The target is a bacterial helix-turn-helix transcriptional regulator, possibly a single domain of it.

Target sequence: MNDPQIEQKLIQVGQRLKALRKAKGYTNYEQFAYEHNIGRAQYGRYEKGSDLRLSSLFKVLQAMDISPEEFFREGFEEIGKNDK

Starting nanobody, numbered sequentially along the chain: QVQLQESGGGSVQPGGSLTLSCAASGYIDSDYYMGWFRQAPGKENEGVAAIIPIGGFTTYADSVKGRFTISRDNAKDTVYLRMNSLKPEDTAIYYCASFLPLSWSRLVDVYWGQGTQVTVSS

Folding the sequences together gives this model.
Amino acid sequence: MNDPQIEQKLIQVGQRLKALRKAKGYTNYEQFAYEHNIGRAQYGRYEKGSDLRLSSLFKVLQAMDISPEEFFREGFEEIGKNDK
Amino acid sequence: QVQLQESGGGSVQPGGSLTLSCAASGYIDSDYYMGWFRQAPGKENEGVAAIIPIGGFTTYADSVKGRFTISRDNAKDTVYLRMNSLKPEDTAIYYCASFLPLSWSRLVDVYWGQGTQVTVSS
Repeated sequence: MNDPQIEQKLIQVGQRLKALRKAKGYTNYEQFAYEHNIGRAQYGRYEKGSDLRLSSLFKVLQAMDISPEEFFREGFEEIGKNDK
Repeated sequence: QVQLQESGGGSVQPGGSLTLSCAASGYIDSDYYMGWFRQAPGKENEGVAAIIPIGGFTTYADSVKGRFTISRDNAKDTVYLRMNSLKPEDTAIYYCASFLPLSWSRLVDVYWGQGTQVTVSS
């Protein structure tokens, strides 16, 4: 049984991955995954909020050249918070 | 290409209510937020409320919690902001947006509406 708050966090992780990918100029998630040796279907499910292993997340963050600290610092707070 | 059209703005007295509507033309993926940002004269744009269809999650700025409610009509691709107990400090141009947030101040794949004025004064 999924906890709705945990499901929300997984969706937020997926959204941030998608936003970071697009910010890096990859409009096609399959090309991003292929170029970084990440399973294409698997990566697509991460962007949609599927649960993933920490090792899988860290591999994706490496491909995006973002530290885990930076990844979790933003994008999980309530709208309208003073986030610099 | 997505186009957003806002409606429902206007003038009300303090304590009044308004409902803003935002109709989307074109396809918006269910993992994109749709939401409202506002800009008061001389102030920076700030997030007000947003909803994401996947999972049905909503988020609200602290200044509007308990007073504003965001909802979505999936059949019409329309998002609503019901604003109750309006205060003069809610006076602003309200913009609808569809977006992916890197943060609430850094949006990706963003589409903006034209804005609708809300004025709360005696």

All structures here are modeled, and every effect on binding is a prediction rather than a measurement.

## Design 1: G55K and F57Y

In the nanobody's CDR2, Gly55 only grazes target Ile11, while Phe57 rests against helical residues Glu7, Gln8 and Ile11. The pair is favored by the calculation and becomes the reference. Lys55 lies along Glu7 and Ile11, forming a salt bridge with Glu7. Tyr57 keeps the ring's contacts, reaches Pro4 and hydrogen-bonds to Glu7. A positive charge and a hydroxyl both plausibly suit this carboxylate, though their contributions cannot be separated.

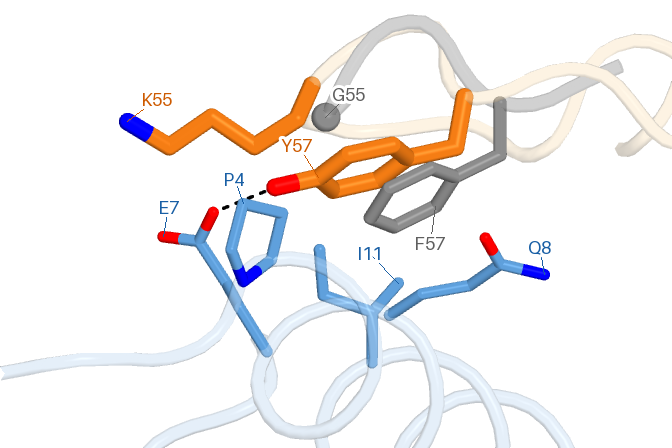
F57Y and G55K beside target Pro4, Glu7, Gln8 and Ile11, with old side chains gray, new ones orange and target residues blue. Dashes in these pictures mark polar contacts in a single prediction; some don't hold up in repeat predictions, and the text doesn't count them.

## Design 2: S30K and L100I

Ser30 in CDR1 has no lasting target contact, and Leu100 in CDR3 covers target Lys18, Ala19 and Lys22. This design ranks lower than the reference. Lys30 finds no partner, Ile100 touches the same residues as leucine, and binder Asp29 loses its salt bridge to Lys18. Added positive charge near target lysines may be unhelpful, but neither substitution is tested alone.

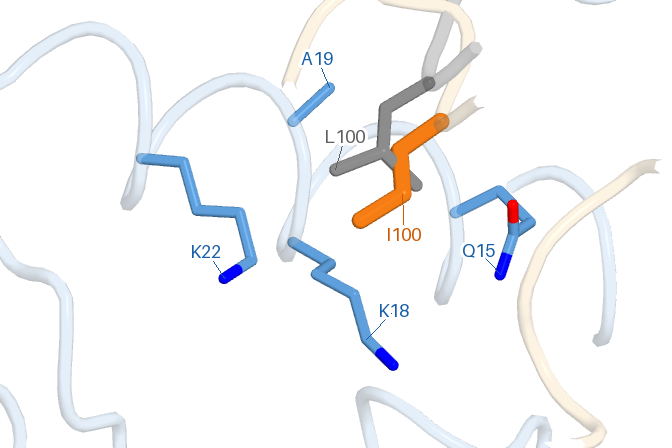
L100I with target Gln15, Lys18, Ala19 and Lys22.

## Design 3: Y57H and S103N

Binder Tyr57 spans target Pro4, Glu7, Gln8 and Ile11, and Ser103 in CDR3 sits against Glu74 in a target loop. By the score, the result is far inferior. His57 retains Gln8 and Ile11 but loses Pro4 and Glu7, including the hydrogen bond, while Asn103 still meets Glu74. The smaller ring's shorter reach is the likelier cause.

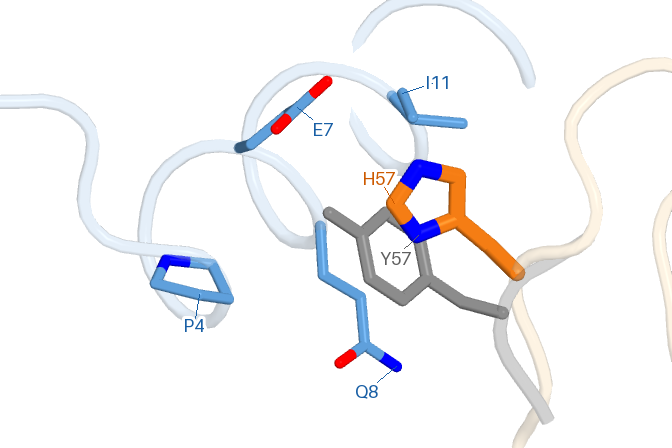
Y57H with target Pro4, Glu7, Gln8 and Ile11.

## Design 4: I52A and K55G

Both sites lie in CDR2, where Ile52 contacts target Gln8 and Gln12, and Lys55 touches Ile11 and pairs with Glu7. The calculation disfavors the design. Ala52 merely brushes Ile11, and Gly55 has no stable contact. Losing the salt bridge, the packing against the helix, or both could account for the drop.

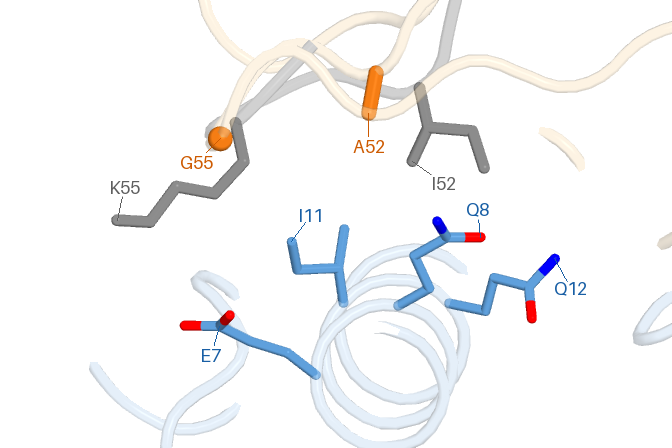
I52A and K55G with target Glu7, Gln8, Ile11 and Gln12.

## Design 5: I52A and S105K

The substitution at Ile52, which touches target Gln8 and Gln12, now accompanies one at CDR3 Ser105, which has no persistent partner. The design ranks far lower. The model cannot place this nanobody reliably, so there are no trustworthy contacts to explain why.

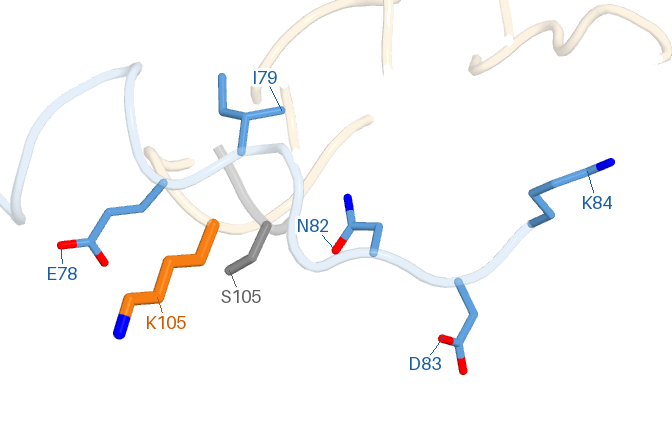
S105K with target Glu78, Ile79, Asn82, Asp83 and Lys84.

## Design 6: P101V and L102I

In CDR3, Pro101 lightly touches target Arg16 and Ala19. Leu102 leans on Ala19 and Leu20, and its backbone hydrogen-bonds to Arg16. Superior by the score, this design becomes the reference, on top of G55K and F57Y. Ile102 keeps leucine's contacts, Val101 adds only a faint touch on Gln15, and framework Phe37 meets target Ile79. These small changes explain little. Replacing proline frees a backbone NH, and β-branched residues favor extended conformations, so loop shape may be responsible.

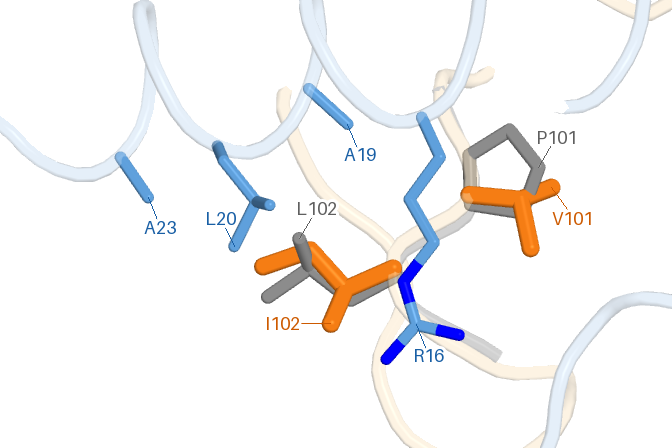
L102I and P101V with target Arg16, Ala19, Leu20 and Ala23.

## Design 7: I54M and I102L

CDR2 Ile54 contacts target Ile11 and Lys48, while CDR3 Ile102 engages Arg16, Ala19 and Leu20. The combination is inferior by the score. Leu102 preserves its position's contacts, but Met54 settles against nothing, and binder Ile52 and Pro53 lose their helix contacts. A new salt bridge from binder Arg106 to Glu74 does not compensate. Flexible methionine may fit less well than compact isoleucine, though Leu102 could also contribute.

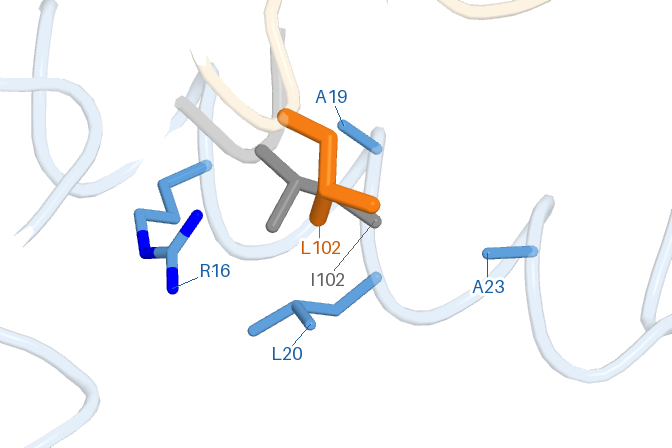
I102L with target Arg16, Ala19, Leu20 and Ala23.

## Design 8: P53L and W104M

Pro53 in CDR2 touches target Gln15. Trp104 in CDR3 lies across the target loop at Glu77, Glu78 and Ile79, hydrogen-bonding to the Glu77 backbone. The calculation strongly disfavors this pair. Leu53 has no regular partner. Met104 keeps Glu78 and Ile79 and makes a backbone hydrogen bond to Glu74, but loses Glu77. Giving up the broad indole, proline's restraint on CDR2, or both is probably costly.

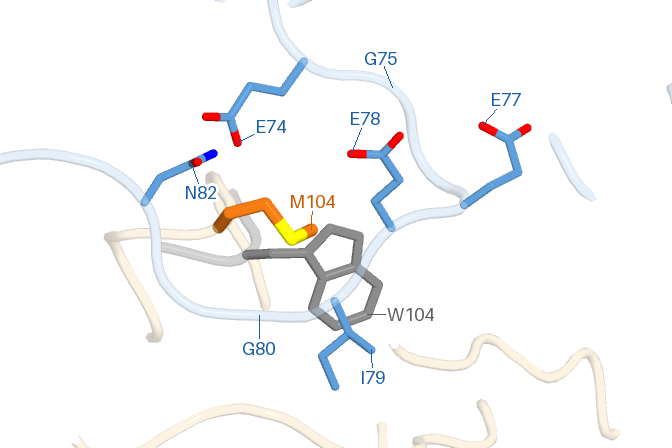
W104M with target Glu74, Glu77, Glu78 and Ile79.

## Design 9: I52A and S105K

This pair returns on a reference that now carries Val101 and Ile102. Binder Ile52 contacts target Gln8 and Gln12, and Ser105 skims Glu74. The design ranks about level, so the reference stays. Ala52 just reaches Ile11 and Lys105 has no firm contact, but binder Tyr33 and Pro53 now meet Ile11, perhaps compensating. The contrast with design 5 suggests that tolerance depends on the surrounding sequence. It also points tentatively to K55G as the cost in design 4.

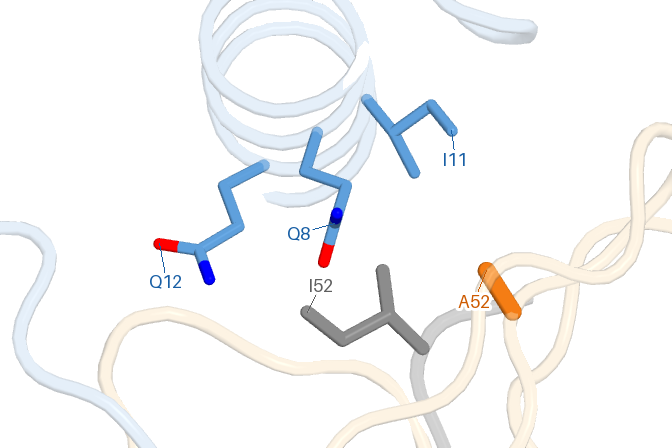
I52A with target Gln8, Ile11 and Gln12.

## Design 10: I54L and T59V

In CDR2, Ile54 touches target Ile11 and Lys48. Thr59 rests on Ile79 and hydrogen-bonds to Glu78 and the Ile79 backbone. The variant ranks lower. Leu54 fails to hold the contacts, as methionine did. Val59 still touches Ile79 but has no hydroxyl for hydrogen bonding, and binder Asp62 ends up near the like-charged Glu78. Both isoleucine's shape and threonine's polarity may matter.

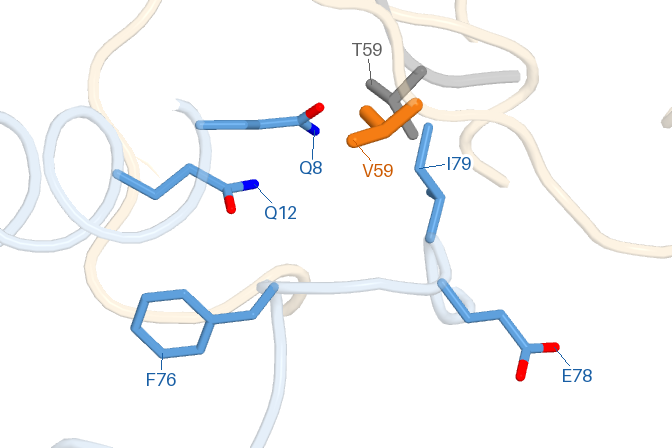
T59V with target Gln8, Gln12, Phe76, Glu78 and Ile79.

## Design 11: W104V and V108Y

Within CDR3, Trp104 covers target Glu77, Glu78 and Ile79, while Val108 is in marginal contact with Ala19, Lys22 and Ala23. The score puts this design far below the reference, and no dependable binding arrangement emerges. Valine is probably too small to replace the indole, and tyrosine might crowd the helix, but contacts cannot confirm either idea.

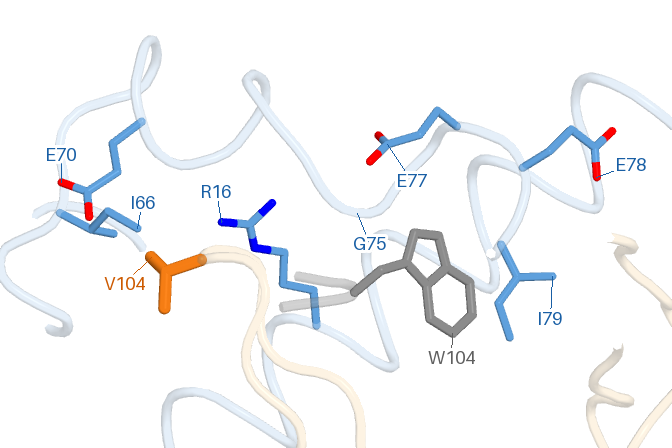
W104V, laid onto the earlier design's pose, with target Arg16, Glu77, Glu78 and Ile79.

## Design 12: A50M and I102T

Ala50 in CDR2 grazes target Ile79. Ile102 in CDR3 lies against Ala19 and Leu20, with a backbone hydrogen bond to Arg16. The pair is heavily disfavored by the calculation, which leaves the nanobody's placement uncertain. Methionine may need more room than is available, or threonine may be too polar for this hydrophobic patch. Both explanations remain conjecture.

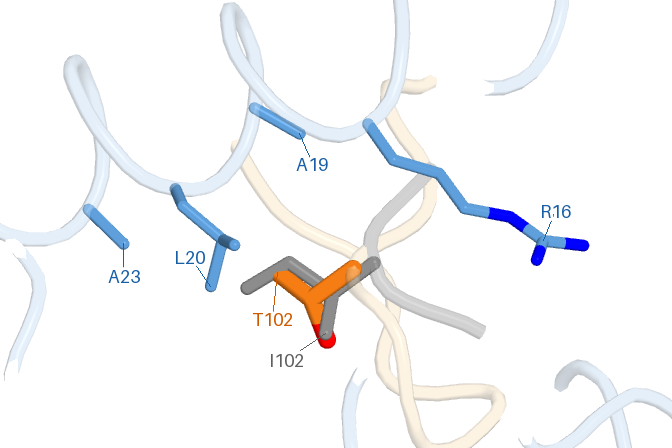
I102T with target Arg16, Ala19, Leu20 and Ala23.

## Design 13: I102L and W104F

These CDR3 substitutions replace Ile102, at target Arg16, Ala19 and Leu20, and Trp104, at Glu77 through Ile79. Their design ranks much lower. Leu102 keeps the same partners. Phe104 still covers the loop but lacks the indole NH, and the hydrogen bond to the Glu77 backbone disappears. An aromatic ring alone may therefore be insufficient, although Leu102 could share the cost.

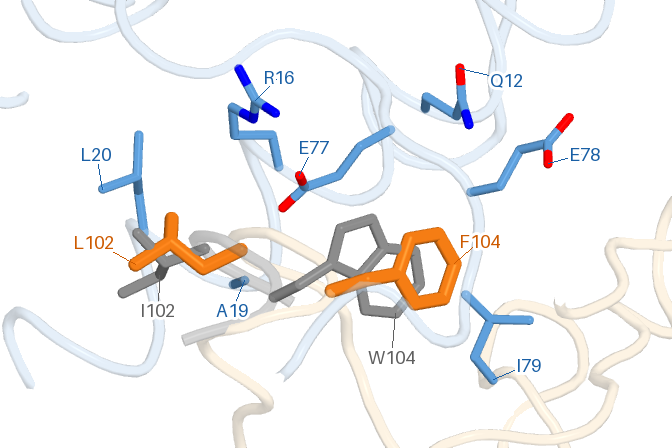
I102L and W104F with target Arg16, Ala19, Leu20, Glu77, Glu78 and Ile79.

## Design 14: Y32E and L100I

Tyr32 in CDR1 only brushes target Lys18 and Lys22, while Leu100 in CDR3 contacts Lys18, Ala19 and Lys22. The calculation favors the pair, and both substitutions join the reference. Glu32 lies against Lys18 and forms a salt bridge with it. Ile100 trades Ala19 for Gln15, and the Ile102 backbone gains a hydrogen bond to target Gln12. Since L100I also appeared in the lower-ranked design 2, charge pairing by Glu32 is the likelier benefit, though it is not isolated.

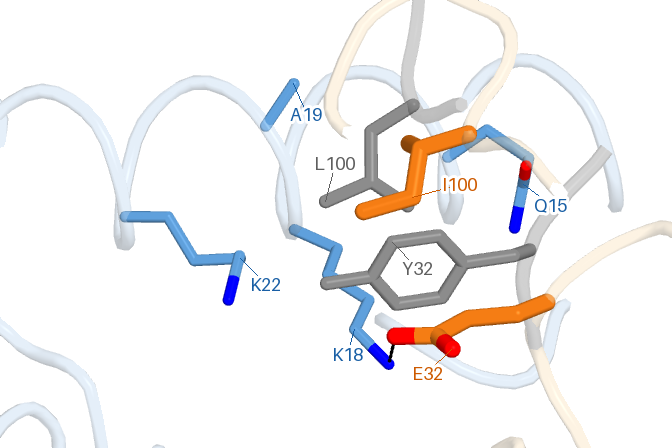
L100I and Y32E with target Gln15, Lys18, Ala19 and Lys22.

## Design 15: Y33T and I52V

CDR1 Tyr33 rests against target Gln15, and CDR2 Ile52 now contacts Ile11. This variant is greatly inferior by the score. Thr33 hydrogen-bonds to Gln15 and Val52 still touches Ile11, but binder Asp31 stops packing against Lys18 and Ile102 loses its bond to Gln12. Because even alanine was once tolerated at position 52, loss of the tyrosine ring is the more probable cause.

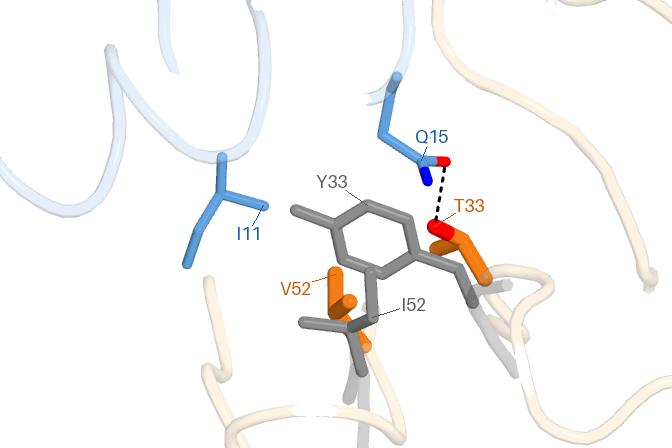
Y33T and I52V with target Ile11 and Gln15.

## Design 16: V101P and I102L

These substitutions restore the starting CDR3 residues at both sites. In the reference, the Val101 backbone hydrogen-bonds to target Gln15, while Ile102 touches Ala19 and bonds through its backbone to Gln12 and Arg16. The reversal ranks far lower. Pro101, lacking a backbone NH, only skims Gln15 and Ala19. Leu102 keeps Arg16 and Ala19 and touches Leu20, but loses Gln12. Together with design 6, this supports the Val101–Ile102 pair, probably through the way it presents its backbone to the helix.

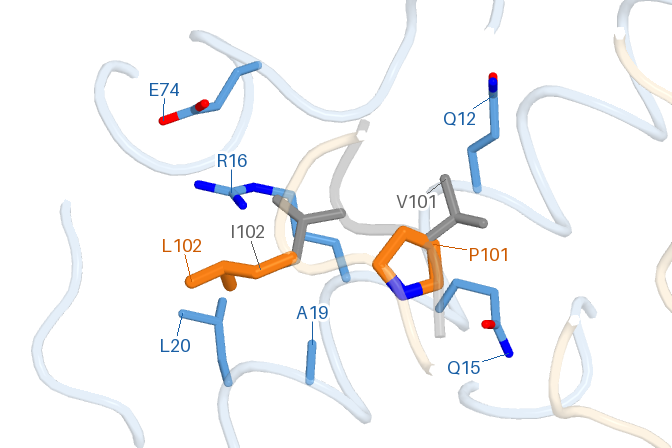
I102L and V101P with target Gln12, Gln15, Arg16, Ala19 and Leu20.

## The resulting nanobody

Design 14 is the best overall, carrying Y32E, G55K, F57Y, L100I, P101V and L102I. It ranks far higher than the starting nanobody, and its interface is modeled with confidence.

Final sequence: QVQLQESGGGSVQPGGSLTLSCAASGYIDSDEYMGWFRQAPGKENEGVAAIIPIKGYTTYADSVKGRFTISRDNAKDTVYLRMNSLKPEDTAIYYCASFIVISWSRLVDVYWGQGTQVTVSS

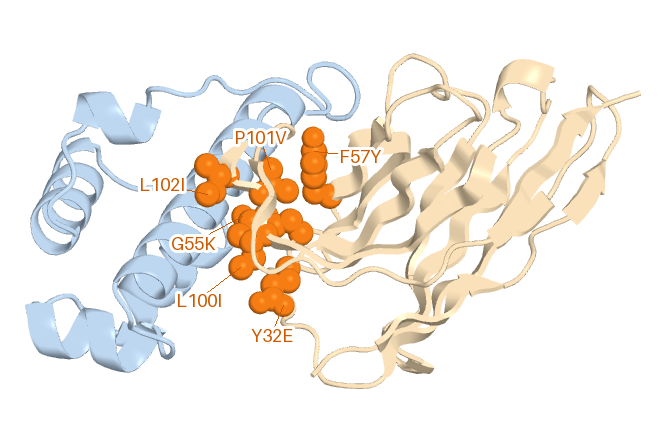
The whole final complex, with the target pale blue, the nanobody pale orange and side chains that differ from the start as orange spheres.

## What the predictions favor

Along the target helix from Glu7 to Lys22, the predictions favor matching charges at each end. Binder Lys55 pairs with Glu7, while Asp29, Asp31 and Glu32 pair with Lys18, and Asp109 with Lys22. Between them, large rings are preferred: Tyr57 against Gln8 and Ile11, and Tyr33 against Gln15. Ile54 holds a contact with target Lys48 that leucine and methionine lose.

In CDR3, the calculations favor branched hydrophobic residues at positions 100 to 102, with the backbone of Val101 and Ile102 available to bond with target Gln12, Gln15 and Arg16. At the target's acidic loop region, they favor Trp104 over Glu78 and Ile79, and Thr59 beside Ile79, although the earlier hydrogen bonds of these binder residues are absent from the final model. Binder Ser103, Arg106 and Lys65 supply polar partners for Glu74 and Glu78.

The predictions argue against replacing Trp104, shrinking Tyr33 or Tyr57, removing the charge at 55, or restoring Pro101 with Leu102. Lysines added without an acidic partner show no predicted benefit. Since every design changes two residues, these preferences are firmer for the tested pairs than for any single position.